Engineer: The target is the Stage 0 sporulation protein A homolog from Clostridium.

Target sequence: MKKKILVVDDSSYMRMFLTKIIKKTDKYLVFDAPEKDYAIDVFNTVKPDIVTLDLDISENRWGGMEVLTEMIKINPETVVIIITASGDESIKEECMKLGAKNYIKKPVDTGVLLKTIEQYL

Starting minibinder: SEEEEREFLKEFRLFLAMLKQAARNGDDIEIYIDVLVRLIEENGRDEYEEELEEFIEEALAEQ

Predicted starting complex, target first:
């Protein structure tokens, strides 16, 4: 049975890009969400194996951190991969302490993304 | 508005950077072009079509 990936990013273009890249592998079912409330709703309904999460989904970094915290609280085994344009080492460390499994800085390298996803399956 | 253009340019330049990186890596660039074309069309930004064409030509030359 195909593993399920949830893509969380407020850019419809980034969601389209990530969805197409991941779907092209023909290995995964892909879902997406544009903001926190919808992301939590889809997370609870779909129960994805992997979440790719942009920290800046509410025009501040803390919105994404709240999503990360909530998802790990709901299911501590969820693999959350952060994909974000900004963030320094202290933000990365905080995400990892909160339970993120990986951290990818934009611009996104497709090969790095796909290898990262496969690493956790 | 200036705000709308700023948001468009942020996305446009991000995907141009990703296109250029993919071309250097010898990766398939079609998805990046699809996204960029859509971005221009949906935001009514035809003035950026020539810039995109120049980047595509450069990307193809690197393949």
């Amino acid at each position: 049975m195909k593993k399920k990936i949830l893509v969380v990013d407020d850019s419809s273009y980034m969601r389209m890009f990530l969805t197409k890249i991941i779907k092209k592998t023909d290995k995964y079912l892909v879902f997406d969400a544009p903001e926190k409330d919808y992301a939590i709703d889809v997370f609870n309904t779909v129960k994805p194996d992997i979440v790719t999460l942009d920290l800046d989904i509410s025009e501040n970094r803390w919105g994404g951190m709240e999503v990360l915290t909530e998802m790990i609280k709901i299911n501590p085994e969820t693999v959350v991969i952060i994909i974000t344009a900004s963030g320094d080492e202290s933000i990365k460390e905080e995400c990892m302490k909160l339970g993120a499994k990986n951290y990818i800085k934009k611009p996104v390298d497709t090969g790095v993304l796909l290898k990262t996803i496969e690493q956790y399956l | 508005s200036e705000e709308e253009e700023r948001e468009f340019l942020k996305e446009f330049r991000l995907f141009l950077a990703m296109l250029k990186q993919a071309a250097r890596n010898g990766d398939d660039i079609e998805i990046y072009i699809d996204v960029l074309v859509r971005l221009i069309e949906e935001n009514g930004r035809d003035e950026y079509e020539e810039e995109l064409e120049e980047f595509i030509e450069e990307a193809l030359a690197e393949q």

Analyst: All structures and binding changes here are computed predictions, with nothing measured.

Engineer: Where does the D34W candidate land relative to the starting design, our parent?

Analyst: Below it in predicted binding. D34, on the binder's second helix, forms a salt bridge with target K20. Tryptophan packs against that lysine but cannot pair with its charge. Although binder E42 gains packing on target Y13, bulk appears to be a poor trade for charge here. D34 stays.

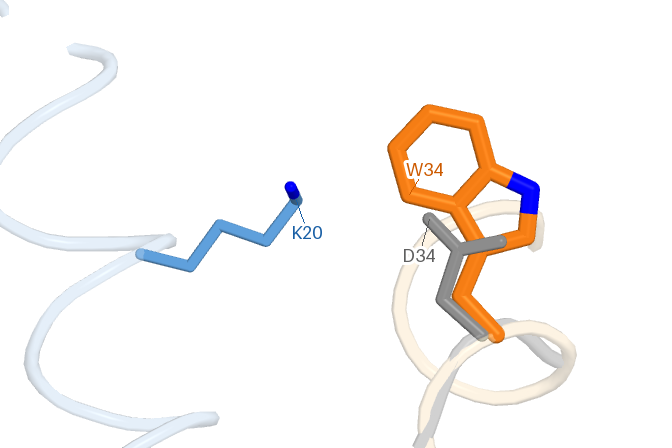
D34W is shown beside target K20, with the old side chain gray, the new one orange and the target blue. Here and below, any dashes link polar atoms that lie close in one sampled model; the text follows the consensus of the predictions, so the two can differ.

Engineer: Does F15I undermine what the parent does well?

Analyst: Yes, it severely undermines predicted binding. From the first helix, binder F15 lies against target Y13, M14 and F17, a largely hydrophobic patch. Isoleucine only grazes Y13 and M14 and loses F17. Binder M18 picks up M14, but that probably cannot replace a broad aromatic ring. F15 stays.

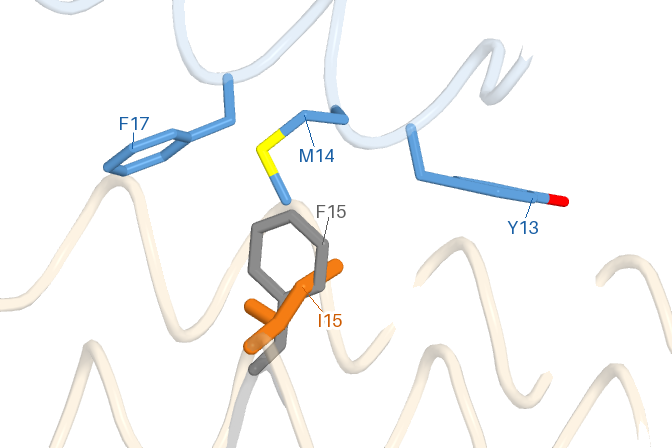
F15I is shown with target Y13, M14 and F17.

Engineer: Does L36I give better predicted affinity than the parent has?

Analyst: Yes, better, and this candidate becomes the parent. Neither side chain at this second-helix position makes steady contact with the target. Elsewhere, binder E11 and E42 gain packing on target Y13, while binder N25 loses its hydrogen bond to target D109. The branched isoleucine may adjust how the helices sit, but no direct contact explains the gain.

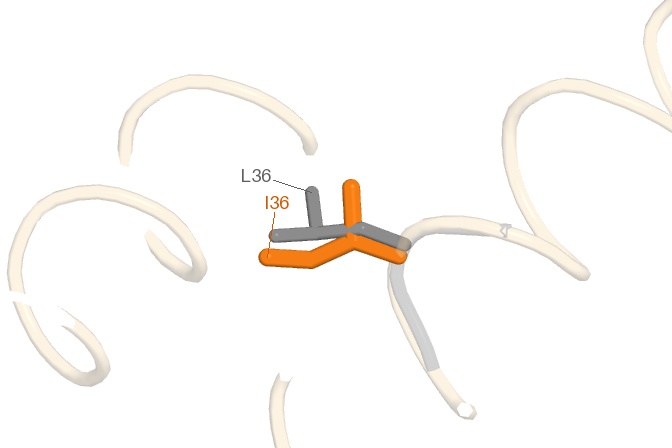
L36I is shown, with no target residue close enough to draw.

Engineer: Is modelled binding preserved, improved or reduced following M18Q?

Analyst: Reduced. M18, on the binder's first helix, packs against target F17, P107 and V108. Glutamine keeps those contacts and adds a hydrogen bond to the V108 backbone, though binder I31 loses target F17. Burying a polar amide among these nonpolar groups may cost more than the new bond repays. M18 stays.

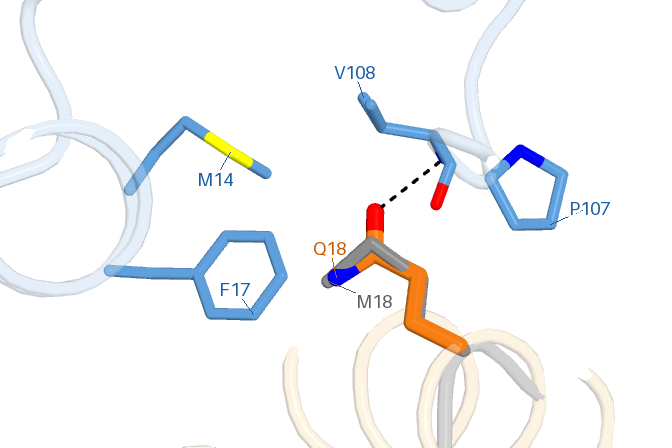
M18Q is shown with target M14, F17, P107 and V108.

Engineer: Where does L14F land against the parent?

Analyst: Far below it in the predictions. Binder L14 fits against target M14 and the loop residues K106 and P107. Phenylalanine loses P107, and other first-helix contacts go too: binder E11 with target Y13, A17 with P107, and Q21 with D109. The larger ring seems to hold the helix away from the target, so leucine stays.

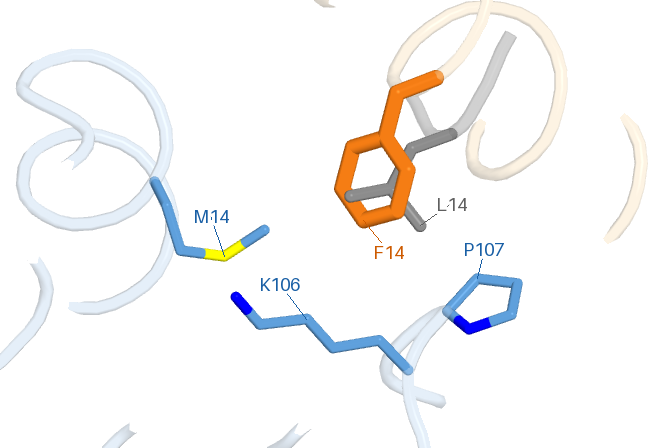
L14F is shown with target M14, K106 and P107.

Engineer: Do Q21Y, I31A and R38F together undermine the parent's predicted binding?

Analyst: Yes, badly, and none is kept. Binder Y21 still meets target D109, and F38 packs on target Y13 and M16 as arginine does. On the second helix, I31 reaches target F17, K20 and I21, whereas alanine retains only F17. Binder A17 also loses target P107. New salt bridges, from binder E30 to target K24 and D34 to K20, do not rescue it. Lost packing is a plausible cause, but no single substitution can be blamed.

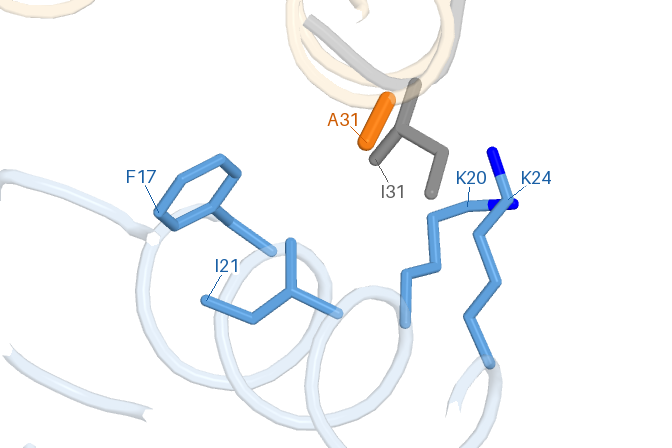
I31A is shown with target F17, K20, I21 and K24.

Engineer: Does E11D improve predicted affinity?

Analyst: No, it is much poorer. E11, on the binder's first helix, hydrogen bonds to target S11 and packs against Y13. Aspartate keeps the charge and the bond but, being one carbon shorter, loses the packing. That suggests reach matters, although the drop is large for so small a change in contacts. E11 stays.

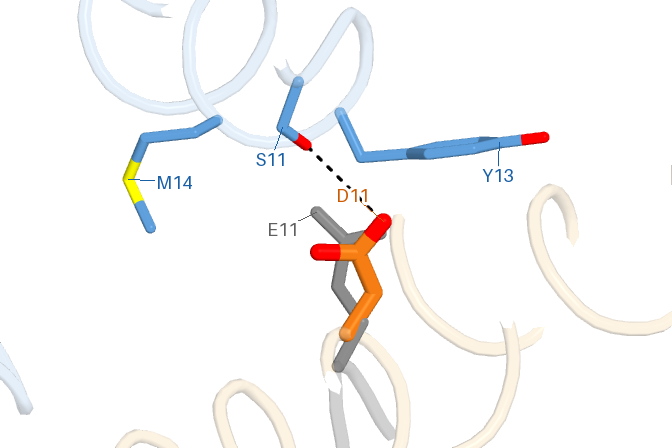
E11D is shown with target S11, Y13 and M14.

Engineer: Is predicted binding preserved, improved or reduced with L14V?

Analyst: Greatly reduced. Where leucine packs on target M14, K106 and P107, valine merely brushes M14 and P107. Taken with the phenylalanine result, this suggests a site that needs a particular size and shape as well as hydrophobicity. L14 stays.

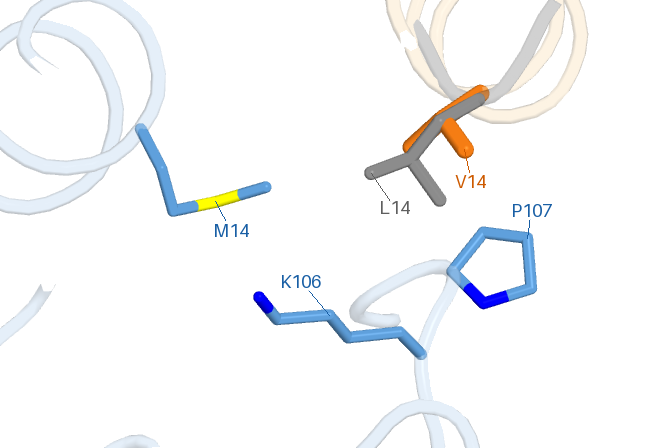
L14V is shown with target M14, K106 and P107.

Engineer: Where does a candidate with E11D, Q21L and N43T land?

Analyst: Below the parent in predicted binding, so it is set aside. Binder D11 now makes only faint contact with target S11 and Y13, while L21 packs on target D109 as glutamine does. On the second helix, N43 hydrogen bonds to target Y13, and threonine has no steady contact. Binder N25 regains its bond to target D109, and M18 loses V108. A weaker hold around Y13 may contribute, but the contacts do not explain why the drop is smaller than with E11D alone.

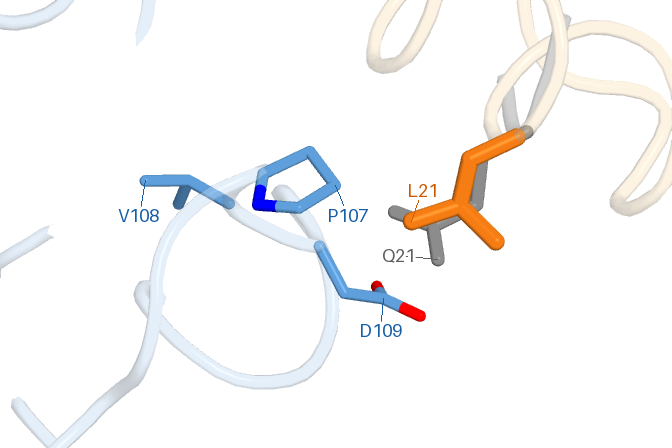
Q21L is shown with target P107, V108 and D109.

Engineer: Do D28P, L39I and N43S undermine the parent?

Analyst: Yes, predicted binding falls, and none carries forward. D28, in the loop between the binder's first and second helices, forms a salt bridge with target K24 that uncharged proline cannot make. Serine at 43 gives up the hydrogen bond to target Y13, although isoleucine at 39 still packs on that ring. Binder M18 also loses target V108. The missing polar contacts may account for the decline, but their shares cannot be separated.

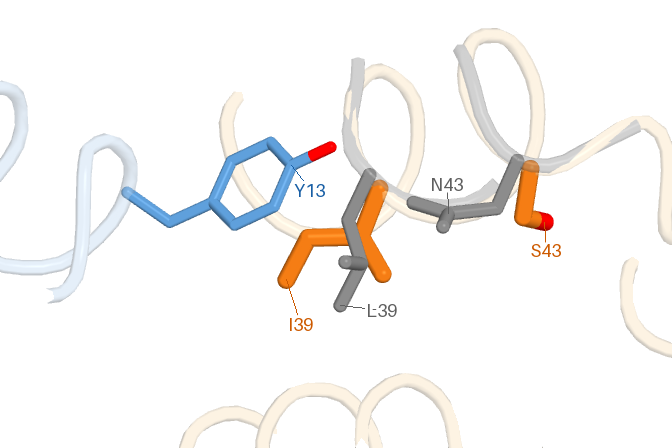
L39I and N43S are shown with target Y13.

Engineer: Does Y32V give better predicted affinity?

Analyst: Yes, and it becomes the parent, keeping L36I. Y32, on the binder's second helix, packs on target F17 and hydrogen bonds to T110. Valine keeps only the packing. Binder N25 bonds to target D109 again and D34 pairs with K20. Against that, binder E11 loses its packing on target Y13, M18 loses V108, and D27 comes near the like-charged D109. The smaller side chain may let the binder seat more comfortably, and the T110 bond appears dispensable.

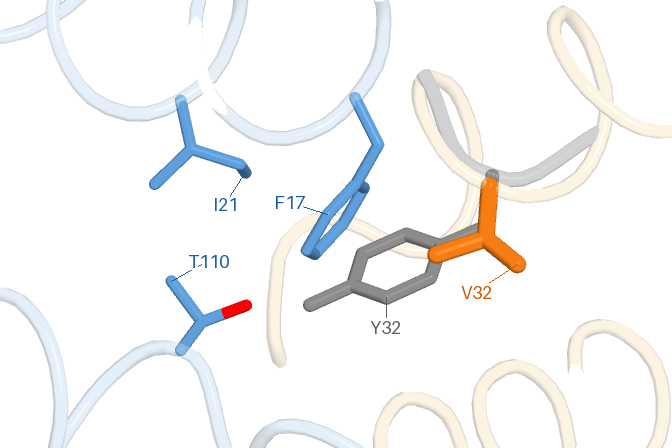
Y32V is shown with target F17, I21 and T110.

Engineer: Is modelled binding preserved, improved or reduced following V35P?

Analyst: Sharply reduced. Binder V35 packs on target Y13, M16 and F17, and proline touches the same residues. Nearby contacts shuffle, with binder L14 losing target M14 while M18 gains V108 and I31 gains K24. The likelier problem is the backbone: proline lacks the amide hydrogen that a helix needs, and may distort the second helix. V35 stays.

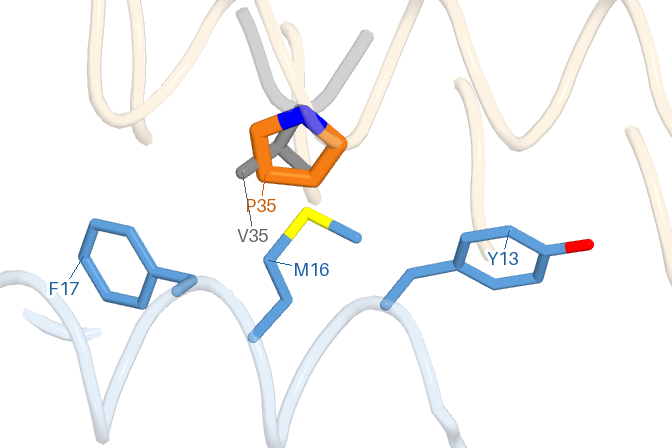
V35P is shown with target Y13, M16 and F17.

Engineer: Where does N43W land relative to the parent?

Analyst: Far below it in predicted binding. Asparagine hydrogen bonds to target Y13, but with tryptophan the binder cannot be reliably placed on the target, so there are no new contacts to interpret. The bulky ring may not fit where the small amide does. N43 stays.

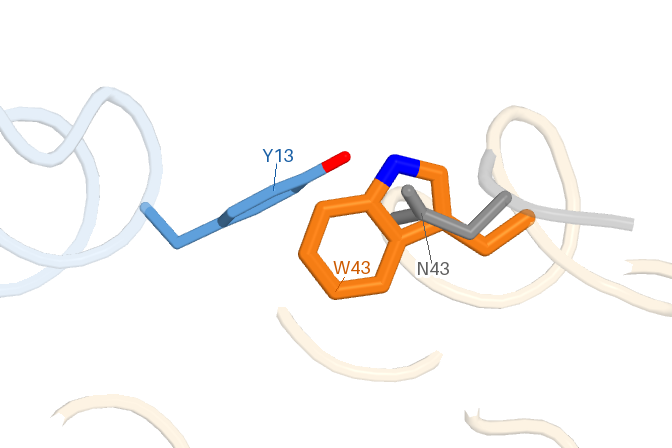
N43W is shown with target Y13.

Engineer: Does L39F undermine the parent's modelled binding?

Analyst: Yes, heavily. Both leucine and phenylalanine pack on target Y13 from the binder's second helix, but with phenylalanine, binder N43 loses its hydrogen bond to that tyrosine. The extra bulk may disturb the arrangement around Y13. L39 stays.

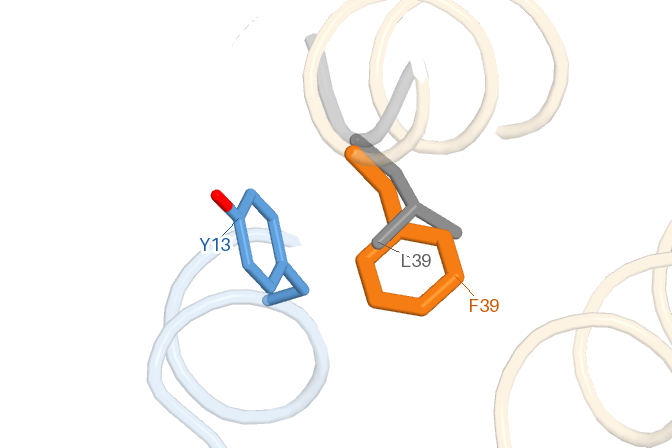
L39F is shown with target Y13.

Engineer: Does I31M give better predicted affinity?

Analyst: No, far poorer. Binder I31 packs on target F17, K20 and I21, and methionine keeps K20 and I21 but loses F17. Alanine, in the earlier combination, holds only F17. A compact, branched side chain may cover this patch better than a short or a flexible one, so I31 stays.

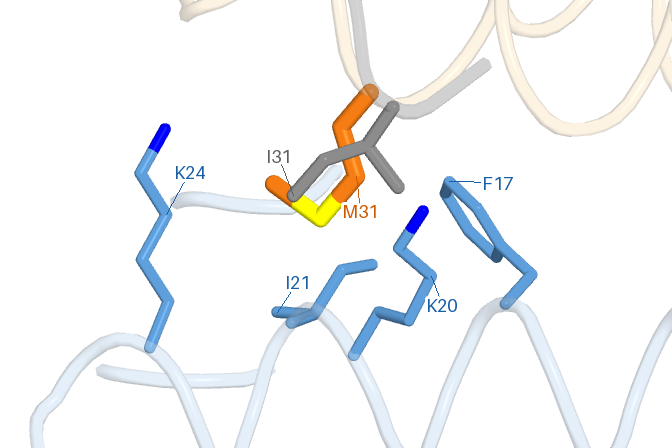
I31M is shown with target F17, K20, I21 and K24.

Engineer: Is predicted binding preserved, improved or reduced after D27P?

Analyst: Reduced by a wide margin. D27, in the binder's loop, packs against target T110 and sits near the negative D109. Removing that like charge might seem helpful, but the proline candidate has no dependable bound arrangement. Proline may restrict the loop that positions the helices, though there are no contacts to confirm it. D27 stays.

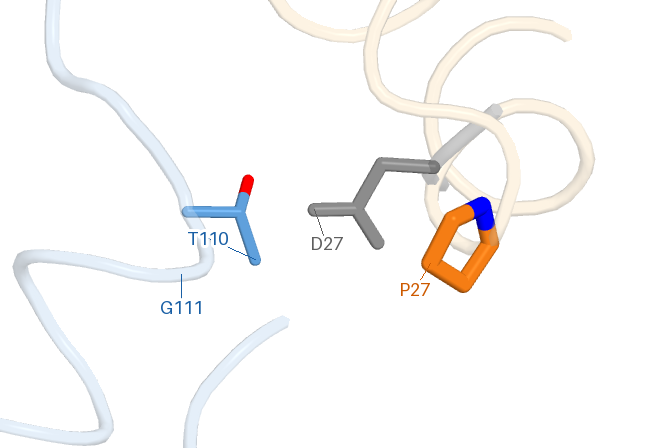
D27P, laid onto the parent's pose, is shown with target T110 and G111.

Engineer: Where do L14F, M18Q and V35P land when combined?

Analyst: Far below the parent in the predictions, and all are dropped. In the parent, binder L14 and M18 pack around target M14 and P107, while V35 covers Y13, M16 and F17. The candidate's position on the target is too uncertain to assign contacts. Each substitution is unfavorable alone, and together they show no sign of compensating.

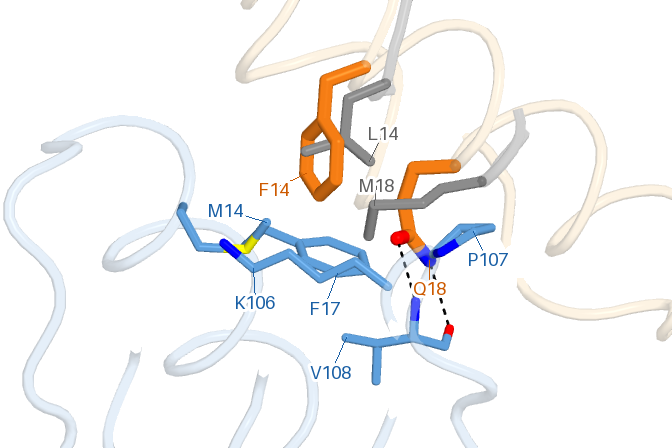
M18Q and L14F are shown with target M14, F17, K106, P107 and V108.

Engineer: Do Q21M, R38A and I56V undermine what the parent does well?

Analyst: No, they build on its predicted binding, and this candidate becomes the parent. On the first helix, methionine at 21 keeps glutamine's contact with target D109 and adds P107, a suitable partner for a nonpolar chain. Alanine at 38 still packs on target M16 and removes a positive charge that lies near target K20 in the starting design. Position 56, on the third helix, has no steady target contact either way. The gain comes despite binder D34 losing its salt bridge to K20, and no one substitution can take the credit.

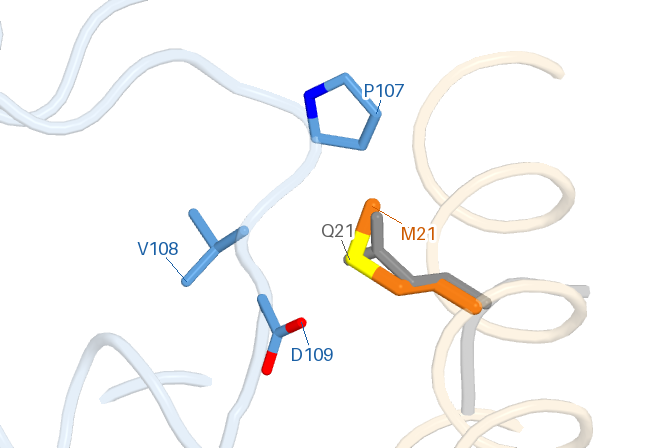
Q21M is shown with target P107, V108 and D109.

Engineer: Do M18Q, I29V and V35P give better predicted affinity than this parent?

Analyst: No, poorer, so none is kept. Binder Q18 again bonds to the backbone of target V108 but gives up methionine's packing on M14. P35 retains target Y13 and M16 and loses F17, while position 29, on the second helix, stays clear of the target. Binder D34 regains target K20, and A38 shifts from M16 to Y13. Thinner hydrophobic packing may contribute, but it does not explain why the drop is milder than with V35P alone in an earlier parent.

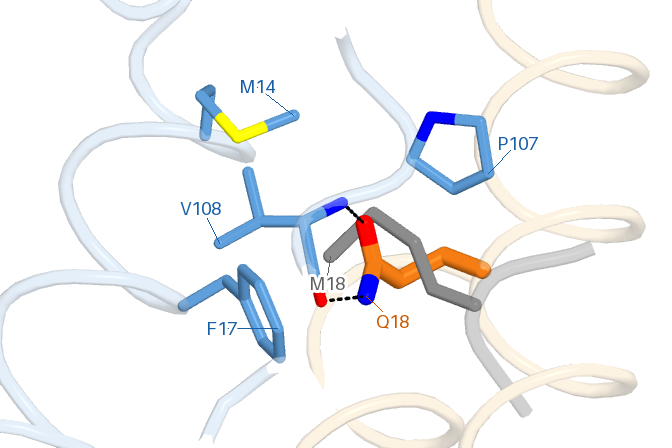
M18Q is shown with target M14, F17, P107 and V108.

Engineer: Which design is best overall?

Analyst: The one carrying Q21M, Y32V, L36I, R38A and I56V. Its interface is modelled with confidence, and its predicted binding is far better than the starting design's.

Final sequence: SEEEEREFLKEFRLFLAMLKMAARNGDDIEIVIDVIVALIEENGRDEYEEELEEFVEEALAEQ

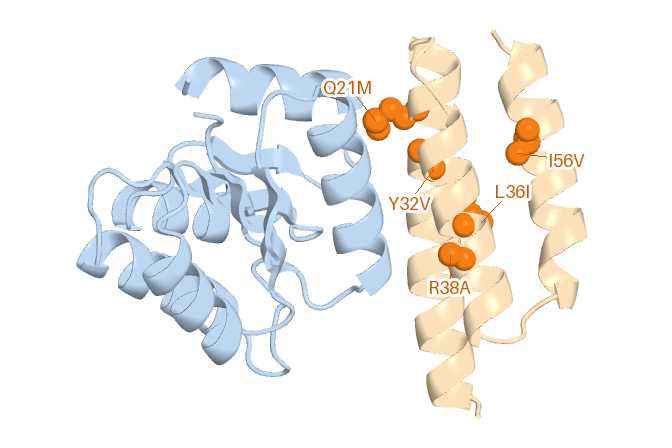
The whole final complex is shown with the target pale blue, the binder pale orange and the side chains that differ from the start as orange spheres.

Engineer: What does this target want from a binder?

Analyst: The predictions favor closely fitted hydrophobic side chains over target Y13, M14, M16, F17, I21 and P107. On the binder's first helix, that means leucine at 14, an aromatic ring at 15 and methionine at 18. On the second, it means branched I31 and V35, leucine at 39, and compact valine over tyrosine at 32. Isoleucine is favored at 36, away from the interface, while M21, A38 and V56 are supported only as a group.

Around that core, the favored design keeps polar partners: binder E11 for target S11, N25 for D109, D28 for K24, and E42 and N43 for Y13.

The predictions argue against extra bulk at binder positions 14, 34, 39 and 43, shorter side chains at 11, 14 and 15, methionine at 31, and proline at 27 or 35. They also disfavor trading the nonpolar side chain at 18 for an amide, even when it adds a hydrogen bond.